The target is a Burkholderiales protein containing a peptidase M1 alanyl aminopeptidase C-terminal domain. The site, a surface of helices and adjoining loops, is paired here with an antibody Fv.

Target sequence: MAVAIEHPAFKMNNPNRVRSVIHAFCLNNPASFHQADGSGYAFCAESVLALDPINPQVAARLARGLDRWRHFAQPYQGHMLSALKQVAACETLSADVKEVVSKALAS

Starting design: VH: QVQLVESGGGVVQPGRSLRLSCAASGFTFSDHHMHWVRQAPGKGLEWVAVIWRYGNAQYYTDSVKGRFTISRDNSKNTLYLQMNTLRAEDTAVYYCARASNNIKYGPLGGLDVWGKGTTVTVSS VL: DIQMTQSPSSLSASVGDRVTITCRASQSYRNTLNWYQQKPGKAPKLLIYAIDRLQSGVPSRFSGSGSGTDFTLTISSLQPEDFATYYCQQSNLFFLTFGGGTKVEIK

Predicted starting complex, target first:
């Protein structure tokens, strides 16, 4: 799996810096985010789920990185859909994230 | 039948290195984030590190940052902890722990499987 | 950084007693609080996750509750096998923090 960021480990002791790096990867780094194996989308989904209990508004913003999944060719489209479904399956999801993911899936 | 087995602990001098291994069996290793948690003699639990299920993200507690490296080999169902520049305060039992992948609760499912631990003693 | 204060640090109780252990977090995160049991010489065992959900195989005499920053583990009728040390744990993103532990001893 390839990550455009020089530090795939996200070597962070500060949760705020971790949030910033995740945001940059998912929203501002299309070459690394859009991997054919779907690993960037899976990372985004897991990050949304981990952040949602802490800051739902930021988690929802991250989830919007998957909104345009229908505009991508395979295999990207399928992997983006899987990531959205992973987030949507969480029963403890905040209203903020649930709204974003539900809209993305409904279109 | 789900099992985690740590190895590689021992007695070492300060400044030396050790590499711990954790062999996983009975479950799909690549579906789970994996953690190291340590416990100094007579003390409580201290979280050390996590590695994401794909191996593409790792996070550490402050006291080990820059000295310890967590890694995994999903083809061998094995988790590793490389411990460099060991200090007396690193003396502990080191546990390998599996993060739950409970789809209903996401990351809220806790550490649902633990190994028996391997002991690291750093004596001055 | 999350700091967890667990109280009491130890307690003595008899079989059949109702036991209450408290955990206070320095920050309030939604549904991120877990409880573990550890017997001497053994690895910890997950008891409760997401504040109040029983892990599979855990007896119903264990229950969790709480909100905001204050959380409680309750054992409704203490059994001989319940003499152990109990830890609370909270997550900030992927960073975990354990409480200091509460040792439950036989009276």
């Amino acid at each position: 799996m390839a990550v455009a960021i020089e530090h795939p480990a996200f070597k962070m002791n500060n949760p705020n810096r971790v949030r910033s790096v995740i945001h940059a990867f998912c929203l501002n780094n299309p070459a690394s985010f859009h991997q054919a194996d779907g690993s960037g989308y899976a990372f985004c989904a897991e990050s949304v789920l981990a952040l949602d209990p802490i800051n739902p508004q930021v988690a929802a913003r991250l989830a919007r990185g998957l909104d345009r999944w229908r505009h991508f060719a395979q295999p990207y489209q399928g992997h983006m859909l899987s990531a959205l479904k992973q987030v949507a399956a969480c029963e403890t999801l905040s209203a903020d994230v649930k709204e974003v993911v539900s809209k993305a899936l409904a279109s | 039948q789900v099992q985690l087995v740590e190895s590689g602990g021992g007695v070492v001098q300060p400044g030396r290195s050790l590499r711990l291994s954790c062999a996983a069996s009975g479950f799909t290793f690549s579906d789970h984030h994996m953690h190291w948690v340590r416990q100094a003699p007579g003390k409580g639990l201290e979280w050390v590190a996590v590695i994401w299920r794909y191996g593409n993200a790792q996070y550490y507690t402050d006291s080990v940052k820059g000295r310890f490296t967590i890694s995994r080999d999903n083809s061998k169902n094995t988790l590793y902890l490389q411990m460099n520049t060991l200090r007396a305060e690193d003396t502990a039992v080191y546990y390998c722990a599996r993060a739950s992948n409970n789809i209903k609760y996401g990351p809220l499912g806790g550490l649902d499987v633990w190994g028996k631990g391997t002991t690291v003693t750093v004596s001055s | 950084d999350i700091q967890m204060t667990q109280s009491p640090s130890s307690l003595s109780a008899s079989v059949g007693d109702r036991v209450t252990i408290t955990c206070r977090a320095s920050q309030s995160y939604r549904n991120t609080l877990n409880w573990y049991q550890q017997k001497p010489g053994k690895a910890p065992k997950l008891l409760i996750y997401a504040i109040d959900r029983l892990q599979s195989g855990v007896p119903s005499r264990f229950s969790g509750s709480g909100s905001g920053t204050d959380f409680t583990l309750t054992i409704s009728s203490l059994q001989p096998e319940d003499f152990a040390t109990y830890y609370c744990q909270q997550s900030n993103l992927f960073f975990l923090t354990f409480g200091g532990g509460t040792k439950v001893e036989i009276k």

Every structure and outcome below is computed, and none has been measured. H: and L: mark the antibody's heavy and light chains, and residues without a prefix belong to the target. Numbering is sequential along each chain. Each candidate is made from, and compared with, the baseline: the best design so far.

How does H:H33Y + L:F95D compare with the starting design?

Result: It scores far below, and is dropped. H:His33 originally rests against Glu46, and L:Phe95 against Asn13, Pro15 and Val18. The candidate cannot be placed reliably on the target, so its contacts are unknown. A charge probably suits the nonpolar Pro15 and Val18 poorly, but either mutation could be responsible.

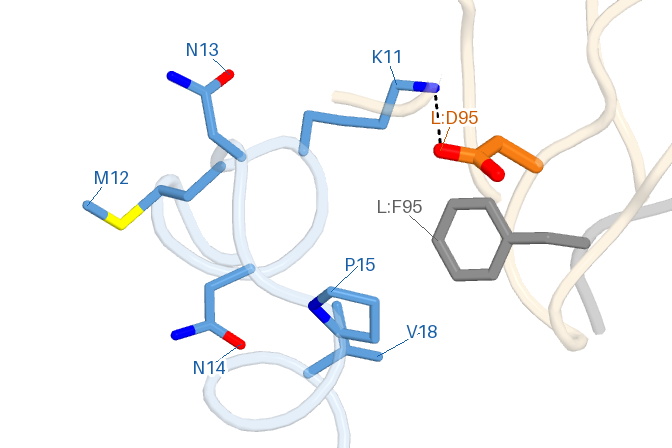
L:F95D near Asn13, Pro15 and Val18, with the old side chain gray, the new one orange and target residues blue. In every panel, a dashed line is a polar contact in that particular model; the text goes by what most predictions agree on, which may be fewer bonds.

What does H:G55L do in CDR-H2?

Result: This candidate scores far above the baseline and replaces it. Glycine makes no consistent contact, whereas leucine nestles against Ile5, Phe25, Ser39 and Phe43. Nearby, H:Tyr54 gains Phe43, and H:Gln58 meets Lys11 and forms a backbone hydrogen bond with Met12, although H:Tyr59 leaves Phe10. Covering a largely hydrophobic patch likely explains the gain.

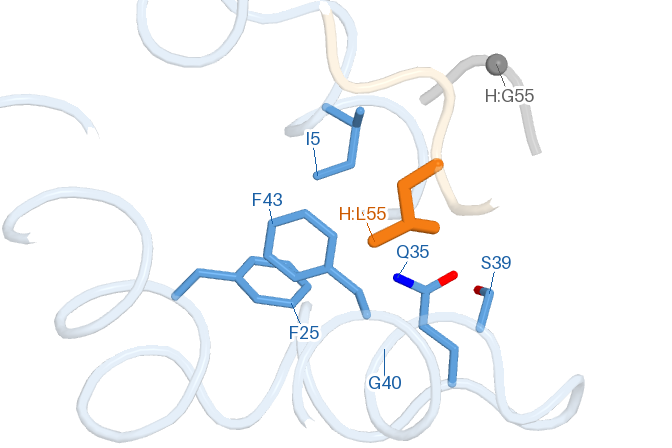
H:G55L among Ile5, Phe25, Ser39 and Phe43, with the old binder laid onto the new pose.

What about H:L55V at the same position?

Result: Valine scores below leucine, which stays. The contacts with the patch disappear, as do the backbone hydrogen bonds from H:Gln58 and H:Tyr60 to Met12. Valine is hydrophobic too, but seems too short to reach.

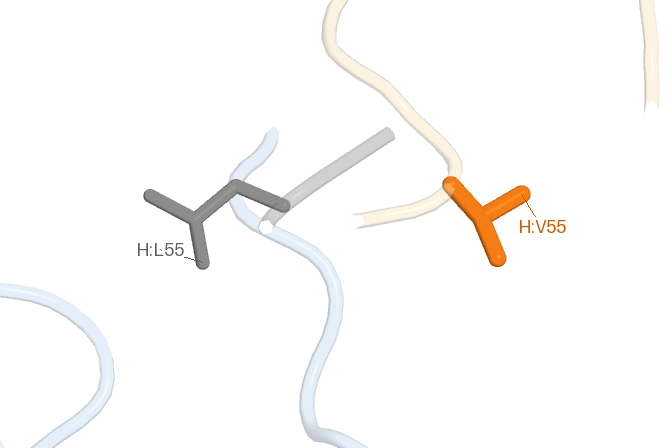
H:L55V, with the old binder laid onto the new pose and no target residue close enough to draw.

How does L:N92D fare in CDR-L3?

Result: It scores about level with the baseline and is not kept. A hydrogen bond to Arg19 becomes a salt bridge, and the residue keeps Pro15 but loses Ile54, while L:Phe94 picks up Val18 and Ile22. The charge pair may add little over the hydrogen bond it replaces.

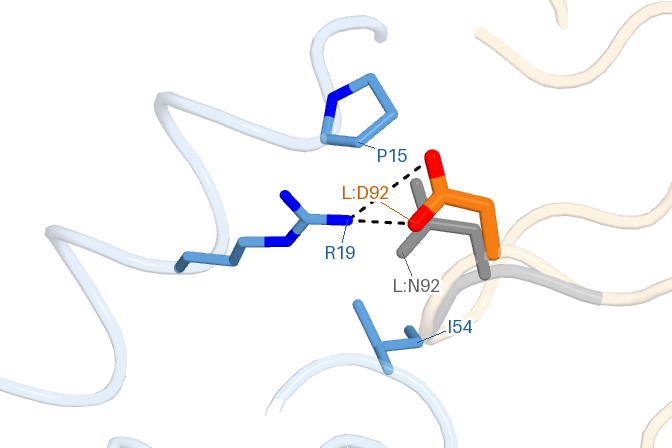
L:N92D beside Pro15, Arg19 and Ile54.

What follows from L:R30P in CDR-L1?

Result: The candidate scores far below the baseline, so arginine remains. L:Arg30 forms a salt bridge with Asp52, hydrogen-bonds to the backbones of Asp52, Pro53 and Thr92, and lies against Pro53 and Ser94. Proline only grazes Pro53. With neither a positive charge nor a hydrogen-bond donor, it presumably cannot sustain this network.

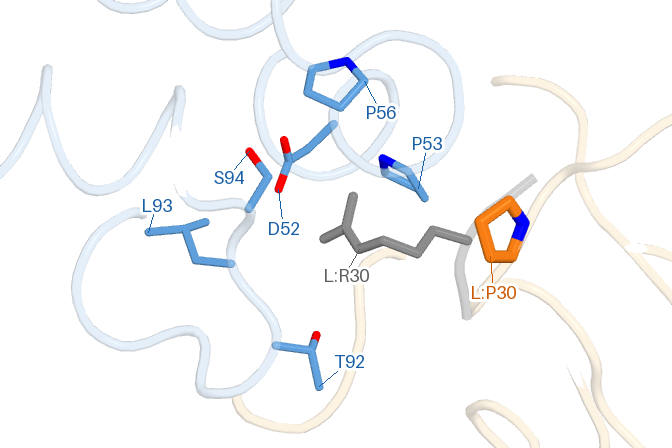
L:R30P with Asp52, Pro53, Thr92 and Ser94.

Where does H:G106D + L:R30S land?

Result: It scores below the baseline and is set aside. Serine gives up arginine's network for a faint touch on Ile54. In CDR-H3, H:Gly106 brushes Cys90, while aspartate finds no lasting partner and neighbouring contacts shift. Losing arginine is a plausible cause, though the mutations are not separated.

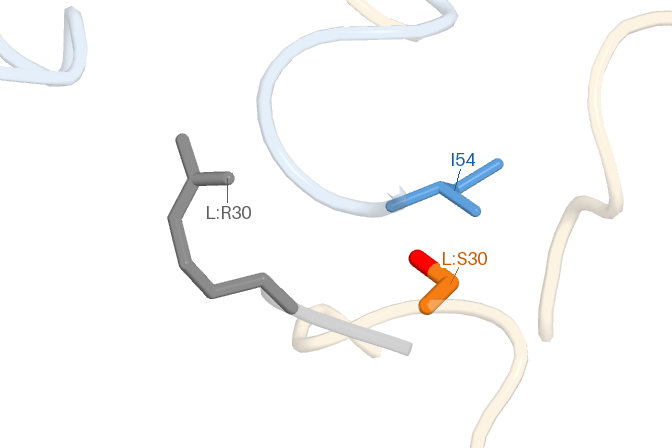
L:R30S near Ile54, with the old binder laid onto the new pose.

What is the effect of H:N56A in CDR-H2?

Result: The two designs score about the same, and the baseline stands. Asparagine only skims Ile5 and alanine has no regular contact, suggesting that this side chain contributes little.

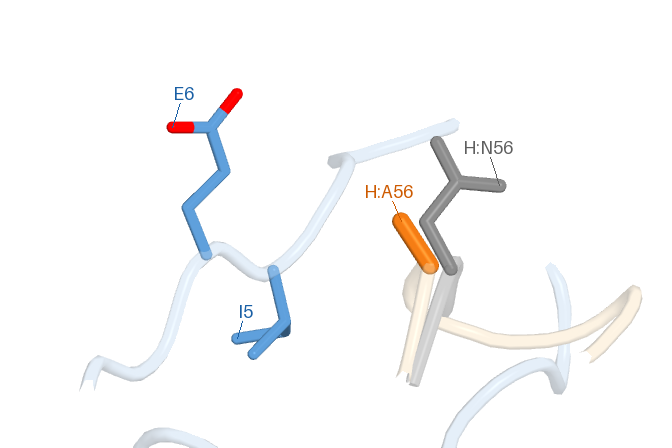
H:N56A near Ile5 and Glu6.

How does the design respond to H:L108F in CDR-H3?

Result: Scoring above the baseline, this candidate takes its place. Leucine lightly touches Pro53 and Thr92, while phenylalanine has no persistent target contact. Elsewhere, H:Tyr105 loses Thr92, L:Leu93 loses Arg19, and L:Arg30 loses its backbone hydrogen bond with Pro53. The contacts do not explain the improvement.

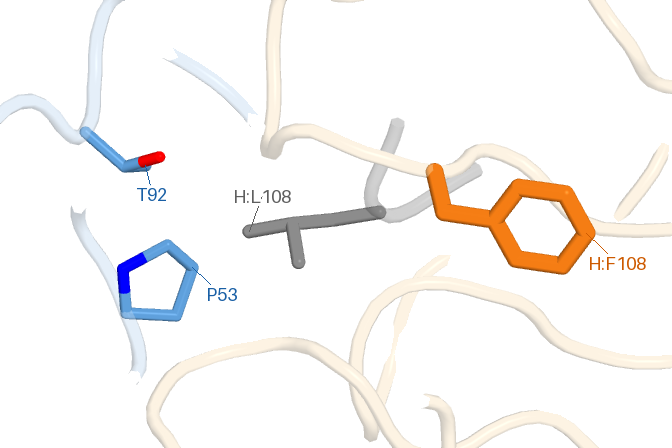
H:L108F with Pro53 and Thr92.

What happens with H:L55N + H:Y59W, both in CDR-H2?

Result: The pair scores below the baseline, and neither is kept. Asparagine loses leucine's contacts with Phe25, Ser39 and Phe43. H:Trp59 keeps tyrosine's contact with Val18 and exchanges Met12 for Phe10 and Phe43, while H:Gln58 loses its backbone hydrogen bonds to Phe10 and Met12. A polar side chain probably suits the hydrophobic patch poorly, but tryptophan may share the blame.

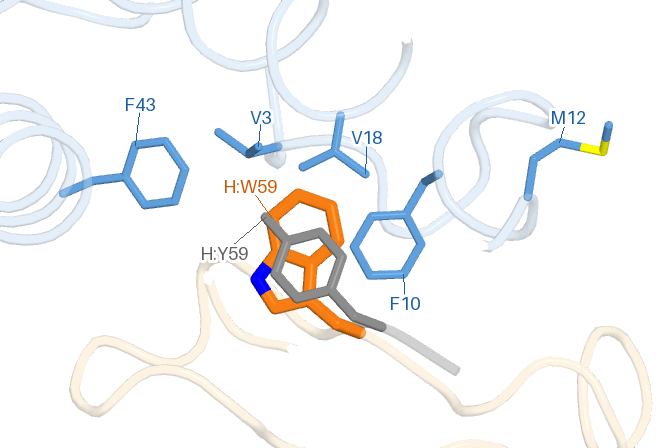
H:Y59W among Phe10, Met12, Val18 and Phe43.

How does H:D31S in CDR-H1 compare?

Result: It scores roughly even with the baseline, which is retained. Neither side chain engages the target consistently, so the charge here appears unimportant.

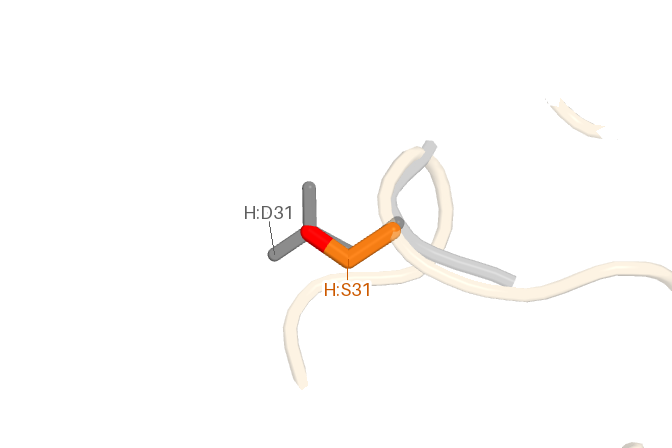
H:D31S, with no target residue close enough to draw.

What does L:N92D do now that H:Phe108 is present?

Result: Again it scores on a par with the baseline and is left out. Aspartate keeps the Pro15 contact and adds a salt bridge to Arg19, and the backbone of H:Tyr105 gains a hydrogen bond to Thr92. The cost of drawing charged groups out of water may offset their attraction.

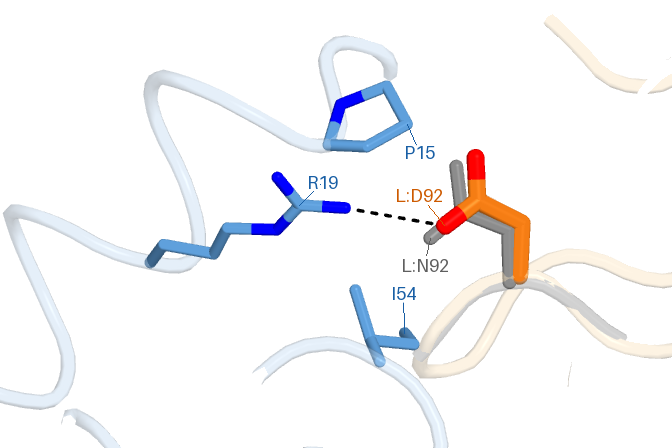
L:N92D with Pro15, Arg19 and Ile54.

What comes of H:R53Y + H:L55I in CDR-H2?

Result: This candidate scores far below the baseline and is discarded. H:Arg53 has a salt bridge with Glu46, whereas tyrosine makes no dependable contact. Isoleucine keeps Ser39 and Phe43 but trades Phe25 for Phe10, and the backbone hydrogen bonds from H:Gln58 and H:Tyr60 to Met12 vanish. The lost charge pair and isoleucine's branching near the backbone could both contribute.

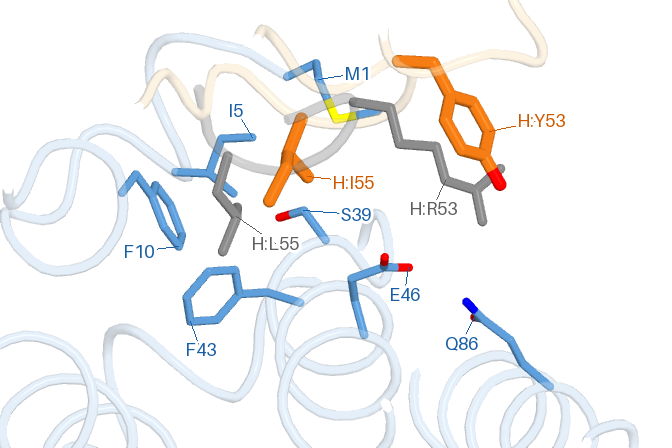
H:R53Y + H:L55I with Phe10, Ser39, Phe43 and Glu46.

How does H:Y54P + H:L55W perform in that loop?

Result: It scores below the baseline, which holds. Proline touches Ala42, Phe43 and Glu46, just as tyrosine does. Tryptophan keeps leucine's partners, adds Ala4, Phe10 and Gly40, and hydrogen-bonds to Ser39. However, H:Gln58 loses its backbone bond with Met12, and H:Tyr59 no longer touches that residue. Tryptophan's bulk or proline's rigidity may disturb the loop, so a wider footprint need not mean a better fit.

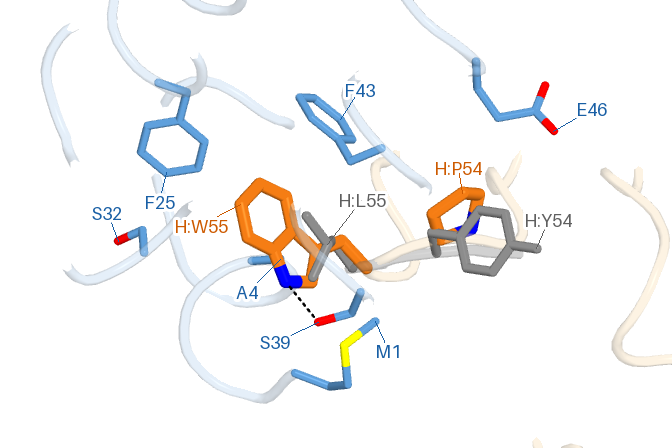
H:Y54P + H:L55W with Ala4, Phe25, Ser39, Phe43 and Glu46.

Where does L:R30H place the design?

Result: Histidine scores below arginine and is not adopted. The Asp52 salt bridge and the hydrogen bonds to the Asp52 and Thr92 backbones give way to a glancing contact with Pro53. H:Tyr59 and H:Tyr60 also lose interactions with Met12. Shorter and mostly neutral, histidine apparently lacks the reach and charge this spot favors, as do proline and serine.

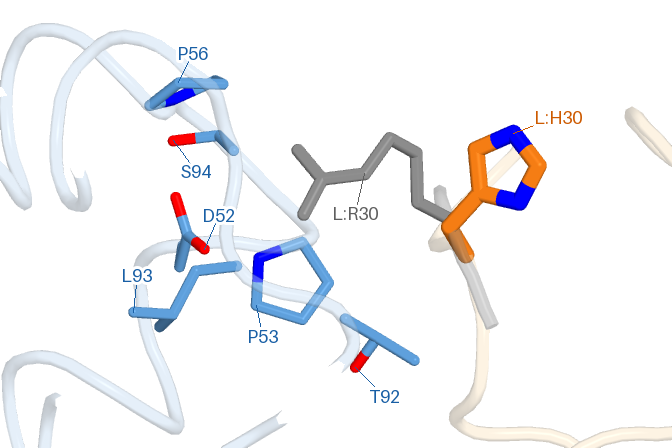
L:R30H beside Asp52, Pro53, Thr92 and Ser94.

What is the outcome of L:Y29F + L:L93G, in CDR-L1 and CDR-L3?

Result: Together they score above the baseline, and both are carried forward. L:Phe29 lies against Ile54 as tyrosine does. L:Leu93 contacts Pro15, Val18, Ala50 and Leu51, whereas glycine scarcely reaches Ala50. Meanwhile, H:Trp52 gains Ser47 and Ala50, and L:Phe94 gains Leu51. Removing leucine may let these aromatic residues settle closer, though neither mutation is tested alone.

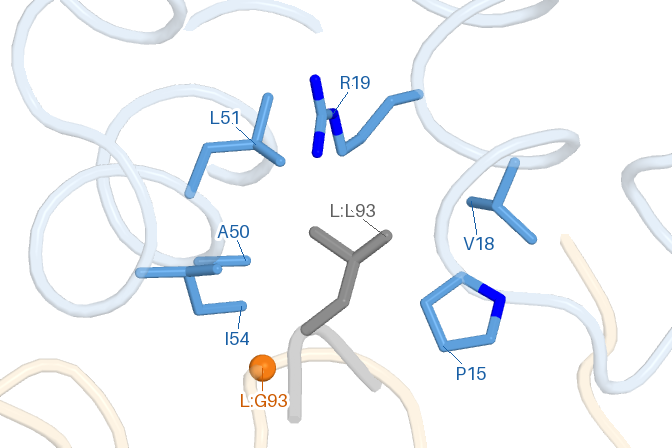
L:L93G among Pro15, Val18, Ala50 and Leu51.

The best design overall carries H:G55L + H:L108F + L:Y29F + L:L93G. It scores far above the starting design, and its interface is predicted with confidence.

Final design: VH: QVQLVESGGGVVQPGRSLRLSCAASGFTFSDHHMHWVRQAPGKGLEWVAVIWRYLNAQYYTDSVKGRFTISRDNSKNTLYLQMNTLRAEDTAVYYCARASNNIKYGPFGGLDVWGKGTTVTVSS VL: DIQMTQSPSSLSASVGDRVTITCRASQSFRNTLNWYQQKPGKAPKLLIYAIDRLQSGVPSRFSGSGSGTDFTLTISSLQPEDFATYYCQQSNGFFLTFGGGTKVEIK

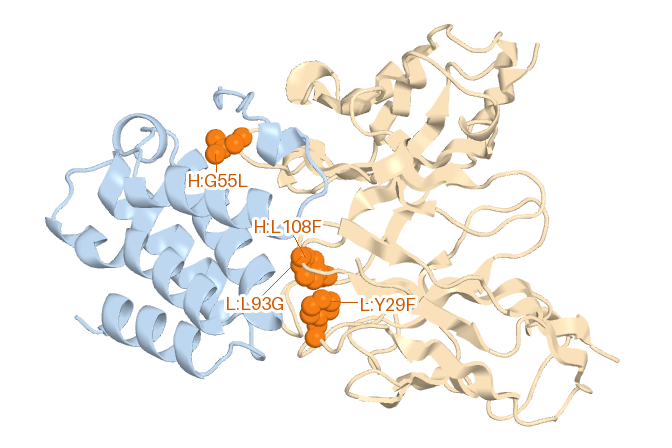
The whole final complex, with the target pale blue, the binder pale orange and side chains that differ from the start as orange spheres.

For this target, the predictions most clearly favor two side chains. One is hydrophobic H:Leu55, long enough to reach Ile5, Phe25 and Phe43 while leaving the nearby backbone paired with the target. The other is long, positively charged L:Arg30, facing Asp52.

Around them, the modelled interface sets aromatic residues against largely nonpolar surfaces: H:Trp52 and H:Tyr54 at Phe43, L:Phe94 and L:Phe95 around Val18, and L:Phe29 at Ile54. Positive charges meet acidic residues, H:Arg53 at Glu46 and H:Lys104 at Glu91. None of these is tested in isolation. The predictions also favor H:Phe108, for unclear reasons, and L:Gly93 together with L:Phe29, while an added salt bridge to Arg19 brings no evident benefit.

They argue against replacing L:Arg30 or shortening H:Leu55. On the weaker evidence of paired mutations, they also discourage polar, bulkier or differently branched substitutes for H:Leu55, removing the charge of H:Arg53, and putting a negative charge in place of L:Phe95.